The starting design is a 67-residue minibinder that rests its second and third helices against a bacterial GIY-YIG nuclease family protein, covering one target helix and a nearby strand and loop. All structures and binding effects described here are computed, and none has been measured.

Target sequence: MDKRAEMKLAYKNRPKHMGIFQIRNRVNGKVLLGSSLNLDGMLNRFQMMTQYDWGWKGNSRLDAEMKAYGPENFEIEILDRLKPNEDPLYDYREDLKALEELWLEKLQPYDERGYHKRKP

Starting binder sequence: MESYAEVARKIKRALRKEVARRGGFSIFELRELAEEEFKKRGYPYDQRAVLKIALEMYKEIQRRRRQ

A model of the two together, with the target as the first chain:
């Protein structure tokens, strides 16, 4: 594969929608804040998890409430996005971490406000 | 050449003045203002630098409110 083809492939495969989402319990207002390099995939994952009543892997508090209240009482929303970099090999991990920390500071999704555990 | 720490200190000082003048900011406004300060001063920057400064400023504002 020549360099031009390699750059086209890298550009085609670059992250396009990266950022911050929240899952909210409509009944009690609690939220789970999350981040993803592939927000479209995360939205599809949420739709599949709620359609098949699979709960939510990775957070036991949210998983328990999705099962107790039913998946129809939960919604997902994109809150913020990172801007793509012109470098197709750019590593967005630190950018996403900083953005997530900003939203955690704003939303404080602990205790009665959400499904996150406080860190010491 | 100035270090990141020196650059960040100058930008945050400017943001503190603006926050005090207006009485508060959203995280989106802080990001816009931080970027404007980088541009105004001619400093090189990227999205990560803007976000880090916005986060630091947001934490300062929230700490004052939680007291």
């Amino acid at each position: 594969m020549d360099k031009r083809a390699e750059m086209k492939l890298a550009y085609k495969n670059r992250p396009k929608h990266m950022g911050i989402f929240q899952i909210r319990n409509r009944v009690n207002g609690k939220v789970l804040l999350g981040s993803s390099l592939n927000l479209d995939g995360m939205l599809n994952r949420f739709q599949m998890m709620t359609q098949y009543d699979w709960g939510w892997k990775g957070n036991s508090r949210l998983d328990a409430e999705m099962k107790a209240y039913g998946p129809e009482n939960f919604e997902i929303e994109i809150l913020d996005r990172l801007k793509p970099n012109e470098d197709p090999l750019y590593d967005y991990r630190e950018d996403l971490k900083a953005l997530e920390e900003l939203w955690l500071e704003k939303l404080q999704p602990y205790d009665e406000r959400g499904y996150h555990k406080r860190k010491p | 050449m100035e270090s990141y720490a020196e650059v960040a200190r100058k930008i945050k000082r400017a943001l503190r003045k603006e926050v005090a003048r207006r009485g508060g900011f959203s995280i989106f406004e802080l990001r816009e203002l931080a970027e404007e300060e980088f541009k105004k001063r001619g400093y090189p920057y990227d999205q990560r630098a803007v976000l880090k400064i916005a986060l630091e400023m947001y934490k300062e504002i929230q700490r004052r409110r939680r007291q």

From binder helix 2, Ile27 lies against target Leu102, Trp103 and Lys106, Phe28 meets target Asp80 and Trp103, and Arg31 forms a salt bridge with Asp80. Binder helix 3 runs along the site, with Gln47 and Arg48 near target Lys83 and Asp95, Leu51 on target Leu99, and Leu55, Tyr58 and Lys59 over the target stretch from Glu101 to Lys106.

Each mutant is made from the template, the best design so far, and replaces it only if computed binding goes up. Mutations are always in the binder, and residues numbered above 67 belong to the target.

What does I27P/L51Y do, given that Ile27 touches target Leu102, Trp103 and Lys106, and Leu51 touches Leu99? Computed binding goes down. Pro27 loses Trp103, while Tyr51 reaches Leu82 and Ala98 as well as Leu99. Thinner hydrophobic cover at 27 or crowding at 51 could be responsible, but the pair cannot separate them.

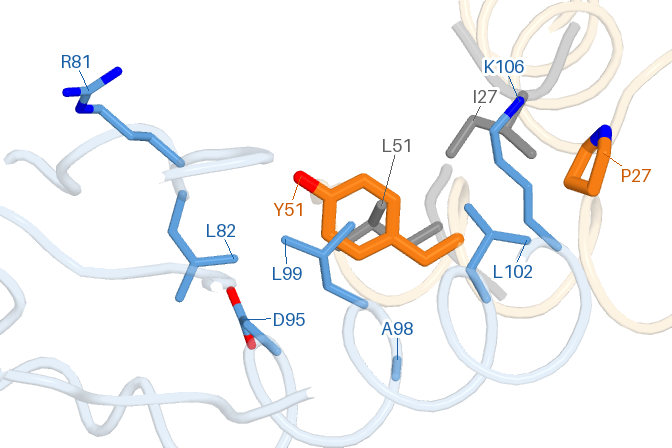
L51Y and I27P, with old side chains gray, new ones orange and target residues blue, including Leu82, Leu99 and Leu102. In every panel, a dashed line is a polar contact in that particular model; the text follows the consensus of the predictions, so the two can differ.

Binder Arg48 hydrogen-bonds to target Tyr90 and the Asp91 backbone, touches Glu94 and pairs with Asp95, while Leu55 lies on Glu101 and Leu102. How does R48S/L55I fare? Computed binding falls sharply. Ser48 stays beside Glu94 and bonds to Asp95 through its backbone, and Ile55 adds Ala98. Losing the arginine's salt bridge and reach in this acidic patch is a likely cost.

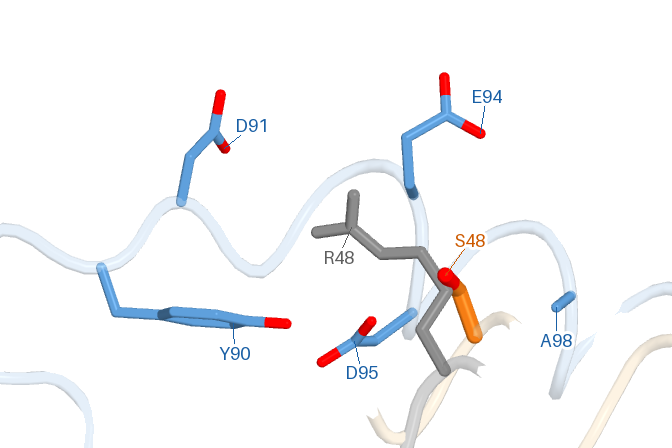
R48S beside target Tyr90, Asp91, Glu94 and Asp95.

What happens when F28Y adds a hydroxyl to the ring that meets target Asp80 and Trp103? Computed binding is essentially unchanged, so the template stays. Tyr28 keeps Trp103 and exchanges the Asp80 contact for a hydrogen bond to the Leu79 backbone, apparently an even trade.

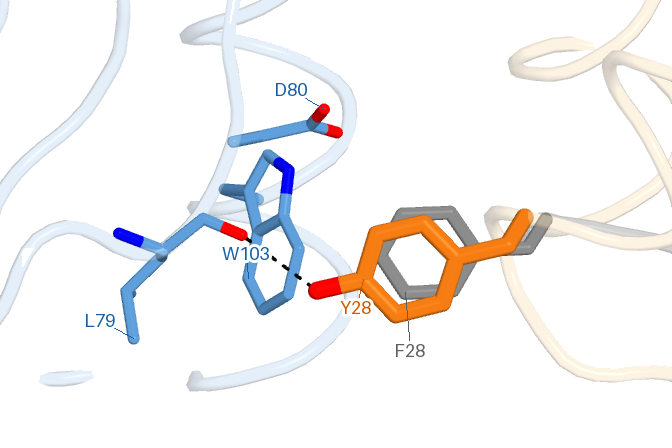
F28Y with target Leu79, Asp80 and Trp103.

Binder Leu55 rests on target Glu101 and Leu102, and Gln62 grazes Glu105. What follows from L55D/Q62S? Computed binding goes far down, and the mutant cannot be placed reliably on the target. Aspartate would put a negative charge near two glutamates and remove hydrophobic contact with Leu102, a plausible cause, though Q62S may contribute.

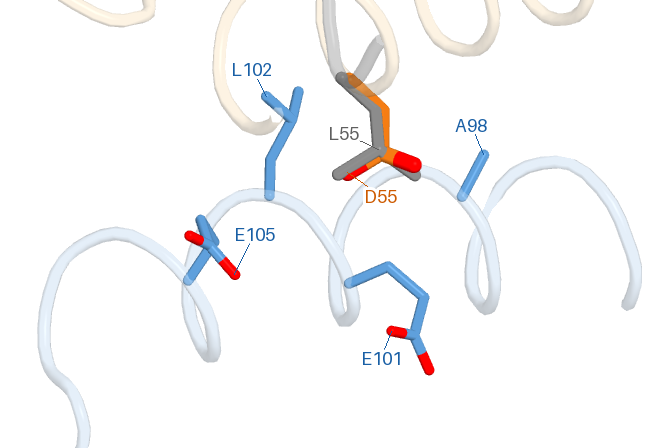
L55D near target Glu101, Leu102 and Glu105.

How does F25I/L55R turn out, changing a loop phenylalanine with no lasting target contact and the same leucine over Glu101 and Leu102? Computed binding goes up, and this mutant becomes the template. Arg55 keeps both contacts and adds a salt bridge to Glu105. Elsewhere, binder Glu35 pairs with target Lys83, and Ala54 meets Leu102 as Tyr58 leaves it. Arginine's long stem and positive tip seem suited to this spot, but neither mutation can be credited alone.

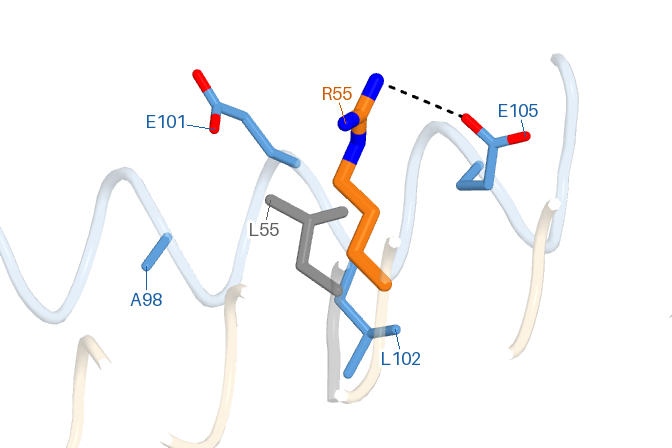
L55R among target Ala98, Glu101, Leu102 and Glu105.

With Phe28 against target Asp80 and Trp103, and Ala54 against Leu102, what comes of F28H/A54Y? There is a large drop in computed binding. His28 makes no stable contact, Tyr54 still touches only Leu102, and binder Arg31 loses that leucine. The bulky tyrosine may crowd the interface, although the histidine could share the blame.

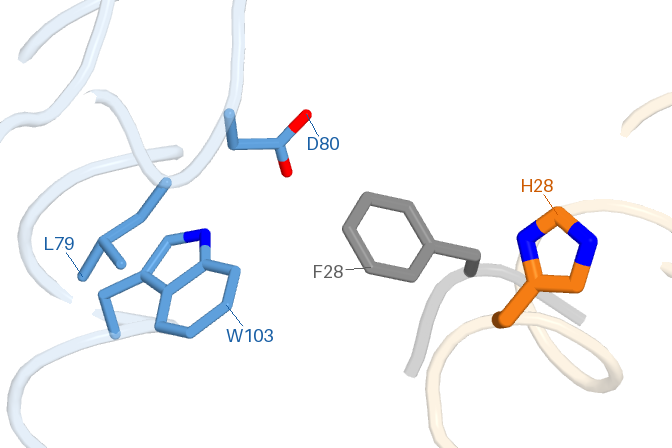
F28H with target Leu79, Asp80 and Trp103.

What if F28P alone replaces the ring lying on target Asp80 and Trp103? Computed binding rises, and Pro28 joins the template. Proline only brushes those residues, but binder Arg31 gains a hydrogen bond to the Arg81 backbone and contact with Leu99, and Tyr58 returns to Leu102. A compact, rigid residue early in helix 2 may let its neighbors settle more closely.

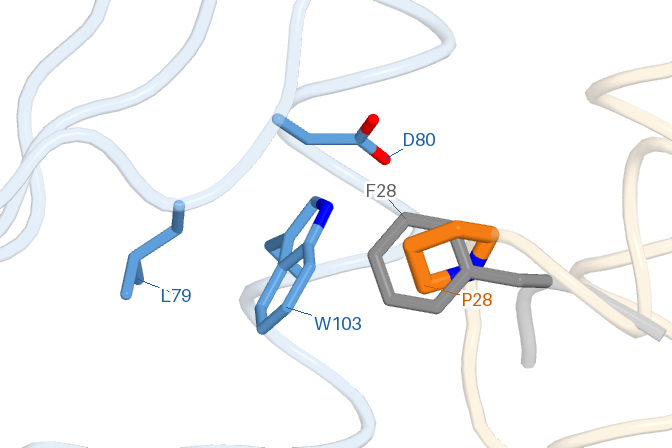
F28P with target Leu79, Asp80 and Trp103.

Binder Arg48 now touches target Glu94 and pairs with Asp95, while Tyr58 covers Leu102, Glu105 and Lys106. Where does R48H/Y58D lead? Computed binding goes down steeply. His48 hardly reaches the target, and Asp58 keeps Leu102 and forms a salt bridge with Lys106. That new pair seemingly cannot make up for the lost Asp95 bridge, the lost aromatic surface, or both.

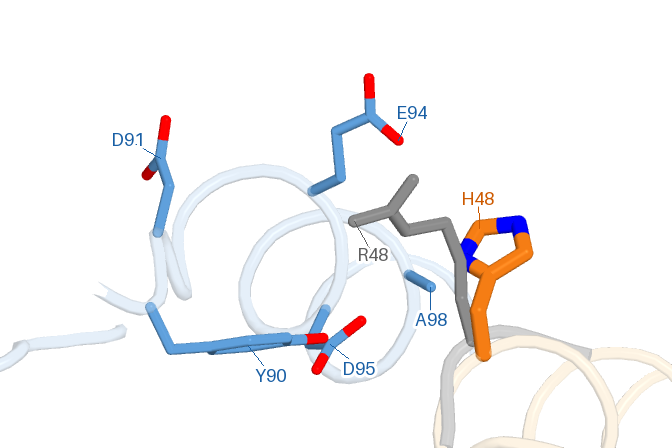
R48H beside target Glu94, Asp95 and Ala98.

What is the effect of R48S/L51W, which alters the arginine at target Glu94 and Asp95 and the leucine on Ala98 and Leu99? Computed binding plunges, and no trustworthy bound arrangement emerges. With no new contacts to inspect, one can only infer that removing the charge, forcing in a large indole, or both disrupts the fit.

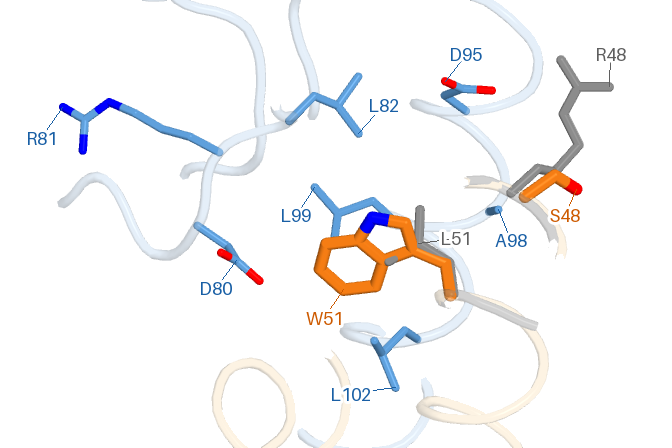
L51W and R48S laid onto the template's pose, near target Leu82, Asp95, Ala98 and Leu99.

Binder Gly24 sits in a loop without a persistent target contact, and Tyr58 lies across target Leu102, Glu105 and Lys106. How does G24D/Y58L compare? Computed binding goes up, and both mutations are carried forward. Leu58 keeps Glu105 and Lys106, Asp24 finds no steady partner, and binder Gln62 now hydrogen-bonds to the side chain and backbone of Glu105. The smaller leucine may let the helix end approach, though an effect of Asp24 cannot be excluded.

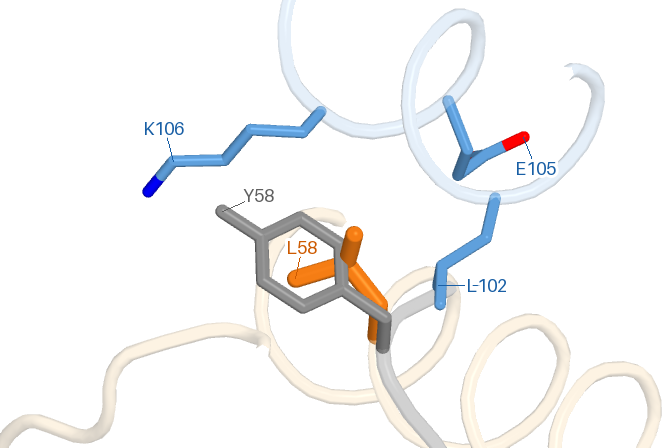
Y58L against target Leu102, Glu105 and Lys106.

What does L51Y/R63E bring, when Leu51 touches target Ala98 and Leu99 and Arg63 has no regular target partner? Computed binding declines. Tyr51 adds Leu82, but binder Gln47 loses it, and Arg31 loses Leu102 and its bond to the Arg81 backbone. Glu63 stays off the interface. The ring may displace its neighbors, and added negative charge may be unhelpful near an acidic site.

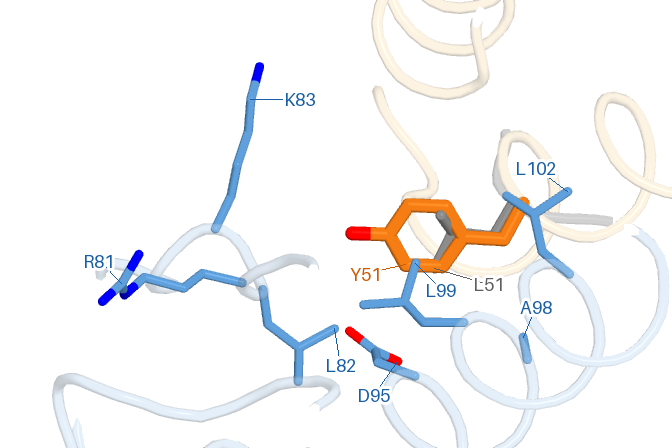
L51Y among target Arg81, Leu82, Ala98 and Leu99.

Binder Ile27 contacts target Leu102, Trp103 and Lys106, while Arg55 lies along Glu101 and Leu102 and pairs with Glu105. What results from I27P/R55L? Computed binding holds about level, and the template is retained. Both new residues keep the same neighbors. The Glu105 salt bridge and one Gln62 hydrogen bond disappear, but binder Asp24 and the Ile25 backbone engage target Lys106, which may compensate.

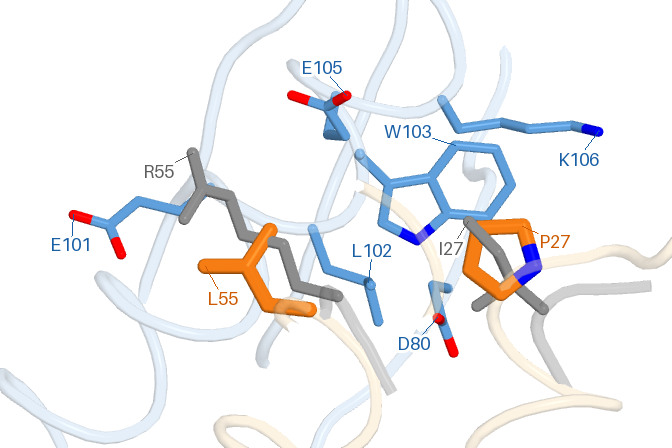
I27P and R55L with target Glu101, Leu102, Trp103, Glu105 and Lys106.

What does L51Y do by itself at the position over target Ala98 and Leu99? Computed binding goes down. Tyr51 again reaches Leu82, while binder Gln47 loses that contact and Arg31 loses its bond to the Arg81 backbone. Here the tyrosine alone is responsible, probably because its bulk disturbs the interactions around it.

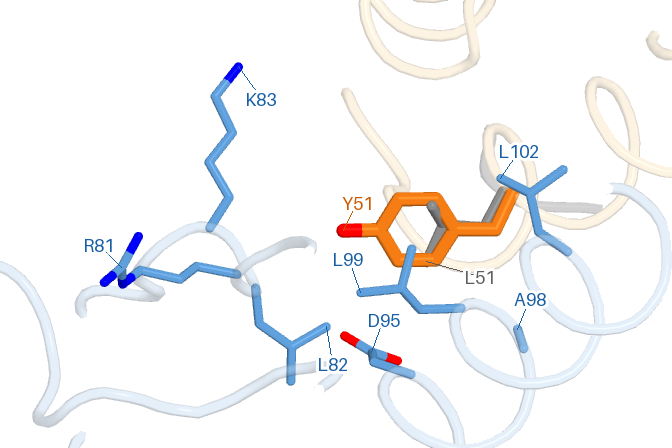
L51Y near target Arg81, Leu82, Ala98 and Leu99.

Binder Ile27 and Ala54 both touch target Leu102, with Ile27 also on Trp103 and Lys106. How does I27S/A54Q perform? The mutant has lower computed binding. Ser27 retains only Lys106, Gln54 stays on Leu102, and binder Arg31 loses its hold on Arg81 and Leu102. Polar side chains probably cover this hydrophobic patch poorly, though their separate effects are unknown.

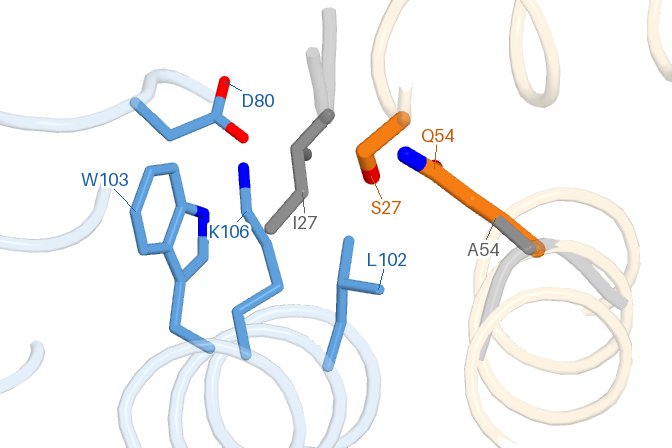
I27S and A54Q around target Leu102, Trp103 and Lys106.

Binder Gln47 touches target Leu82 and hydrogen-bonds to Asp95 and the Lys83 backbone, and Arg48 meets Glu94 and pairs with Asp95. What happens with Q47D/R48E? Computed binding drops a long way, leaving no dependable model of the complex. Repulsion between the two new carboxylates and target Glu94 and Asp95 is the likely reason.

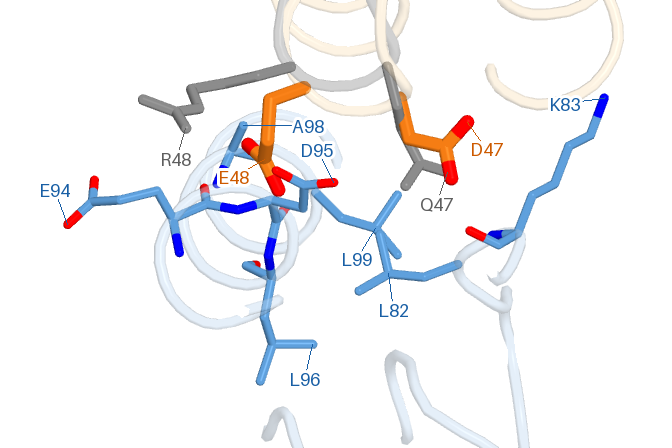
R48E and Q47D laid onto the template's pose, near target Lys83, Glu94 and Asp95.

What about Q47W/R55K, which replaces the glutamine bonded to target Lys83 and Asp95 and the arginine paired with Glu105? Computed binding is much lower. Trp47 only skims Lys83 and Asp95, while Lys55 keeps Leu102 and pairs with Glu101 instead. Since position 55 remains positive, the lost glutamine hydrogen bonds are the likelier cause.

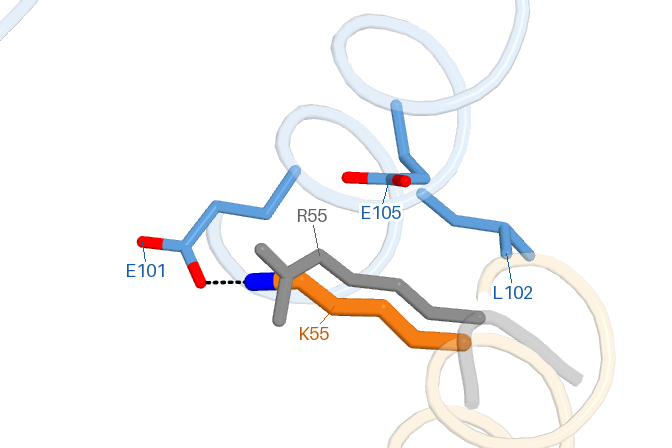
R55K with target Glu101, Leu102 and Glu105.

How does I27L/Q47N fare, with Ile27 on target Leu102, Trp103 and Lys106, and Gln47 spanning Leu82, Lys83 and Asp95? Computed binding goes down by a wide margin. Leu27 keeps all three neighbors, and Asn47 holds Leu82 and Asp95 but misses the Lys83 backbone. Binder positions 54, 55 and 58 each lose a contact too. The shorter amide may fail to span the gap, or leucine's different branching may shift the fit.

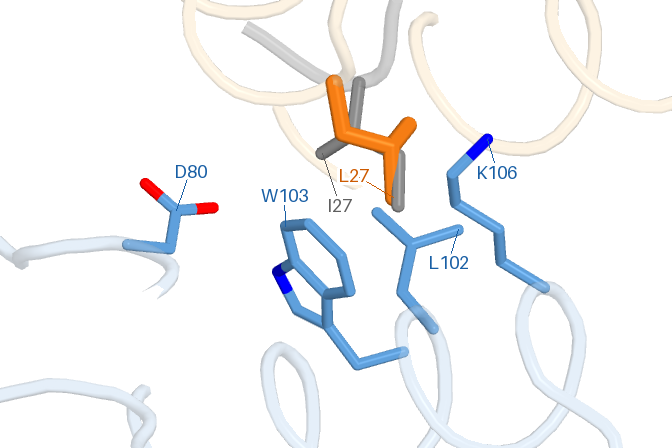
I27L against target Leu102, Trp103 and Lys106.

Binder Tyr45, in a loop, lightly brushes target Lys83, while Ile27 sits on Leu102, Trp103 and Lys106. What is the outcome of I27P/Y45A? Computed binding falls. Pro27 keeps those three contacts, Ala45 has no steady one, and binder Arg31 loses its Arg81 bond. As in I27P/R55L, Asp24 and Ile25 engage target Lys106. That mutant held level, so Tyr45 may help support the binder's shape, but its role is not isolated.

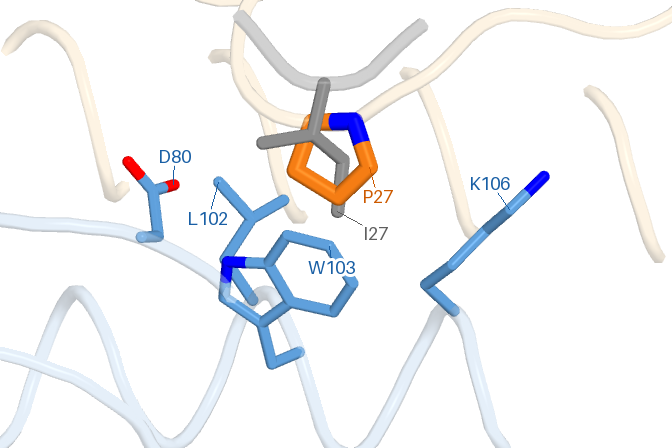
I27P against target Leu102, Trp103 and Lys106.

What does R55L/K59E do, given that Arg55 lies on target Glu101 and Leu102 and pairs with Glu105, which Lys59 also touches? Computed binding scarcely moves, and the template stands. Leu55 keeps all three contacts without the salt bridge, and Glu59 sits close to the like-charged Glu105. The contacts do not readily explain why this is tolerated.

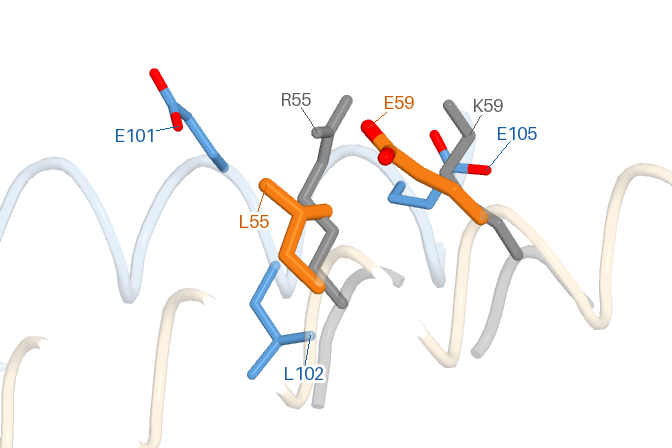
R55L and K59E beside target Glu101, Leu102 and Glu105.

The best design overall carries G24D/F25I/F28P/L55R/Y58L. Its computed binding is far above that of the starting design, and its interface is predicted with confidence.

Final binder sequence: MESYAEVARKIKRALRKEVARRGDISIPELRELAEEEFKKRGYPYDQRAVLKIAREMLKEIQRRRRQ

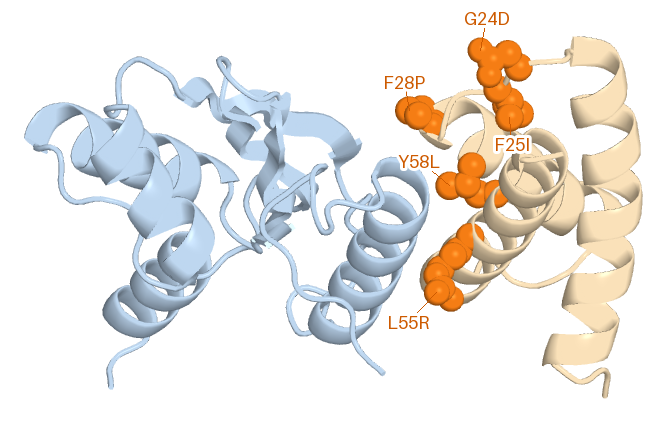
The whole final complex, with the target pale blue, the binder pale orange and the side chains that differ from the start as orange spheres.

The predictions favor a binder with well-placed polar anchors around a closely fitted hydrophobic center. At one end, they prefer glutamine at 47, linking the target's Lys83 backbone and Asp95, and arginine at 48, facing Glu94 and Asp95. Every mutant that changes either has far lower computed binding, although each carries two mutations. Binder Arg31 and Glu35 add salt bridges to target Asp80 and Lys83, but neither is tested by mutation.

Over target Ala98, Leu99, Leu102 and Trp103, the predictions favor modest nonpolar side chains: leucine at 51, alanine at 54 and isoleucine at 27, where proline is tolerated in one pairing. Position 28 needs no aromatic ring and does best with proline. Toward target Glu105 and Lys106, the preferred arrangement has leucine at 58, a hydrogen-bonding glutamine at 62 and arginine at 55, though leucine there holds level in two pairings, so that salt bridge appears dispensable.

The predictions argue against an aromatic ring at 51 and, less directly, against acidic residues at 47, 48 or 55, shortened side chains at 47 or 48, and larger ones at 54. An added contact appears to be worth little if it costs the neighboring anchors theirs.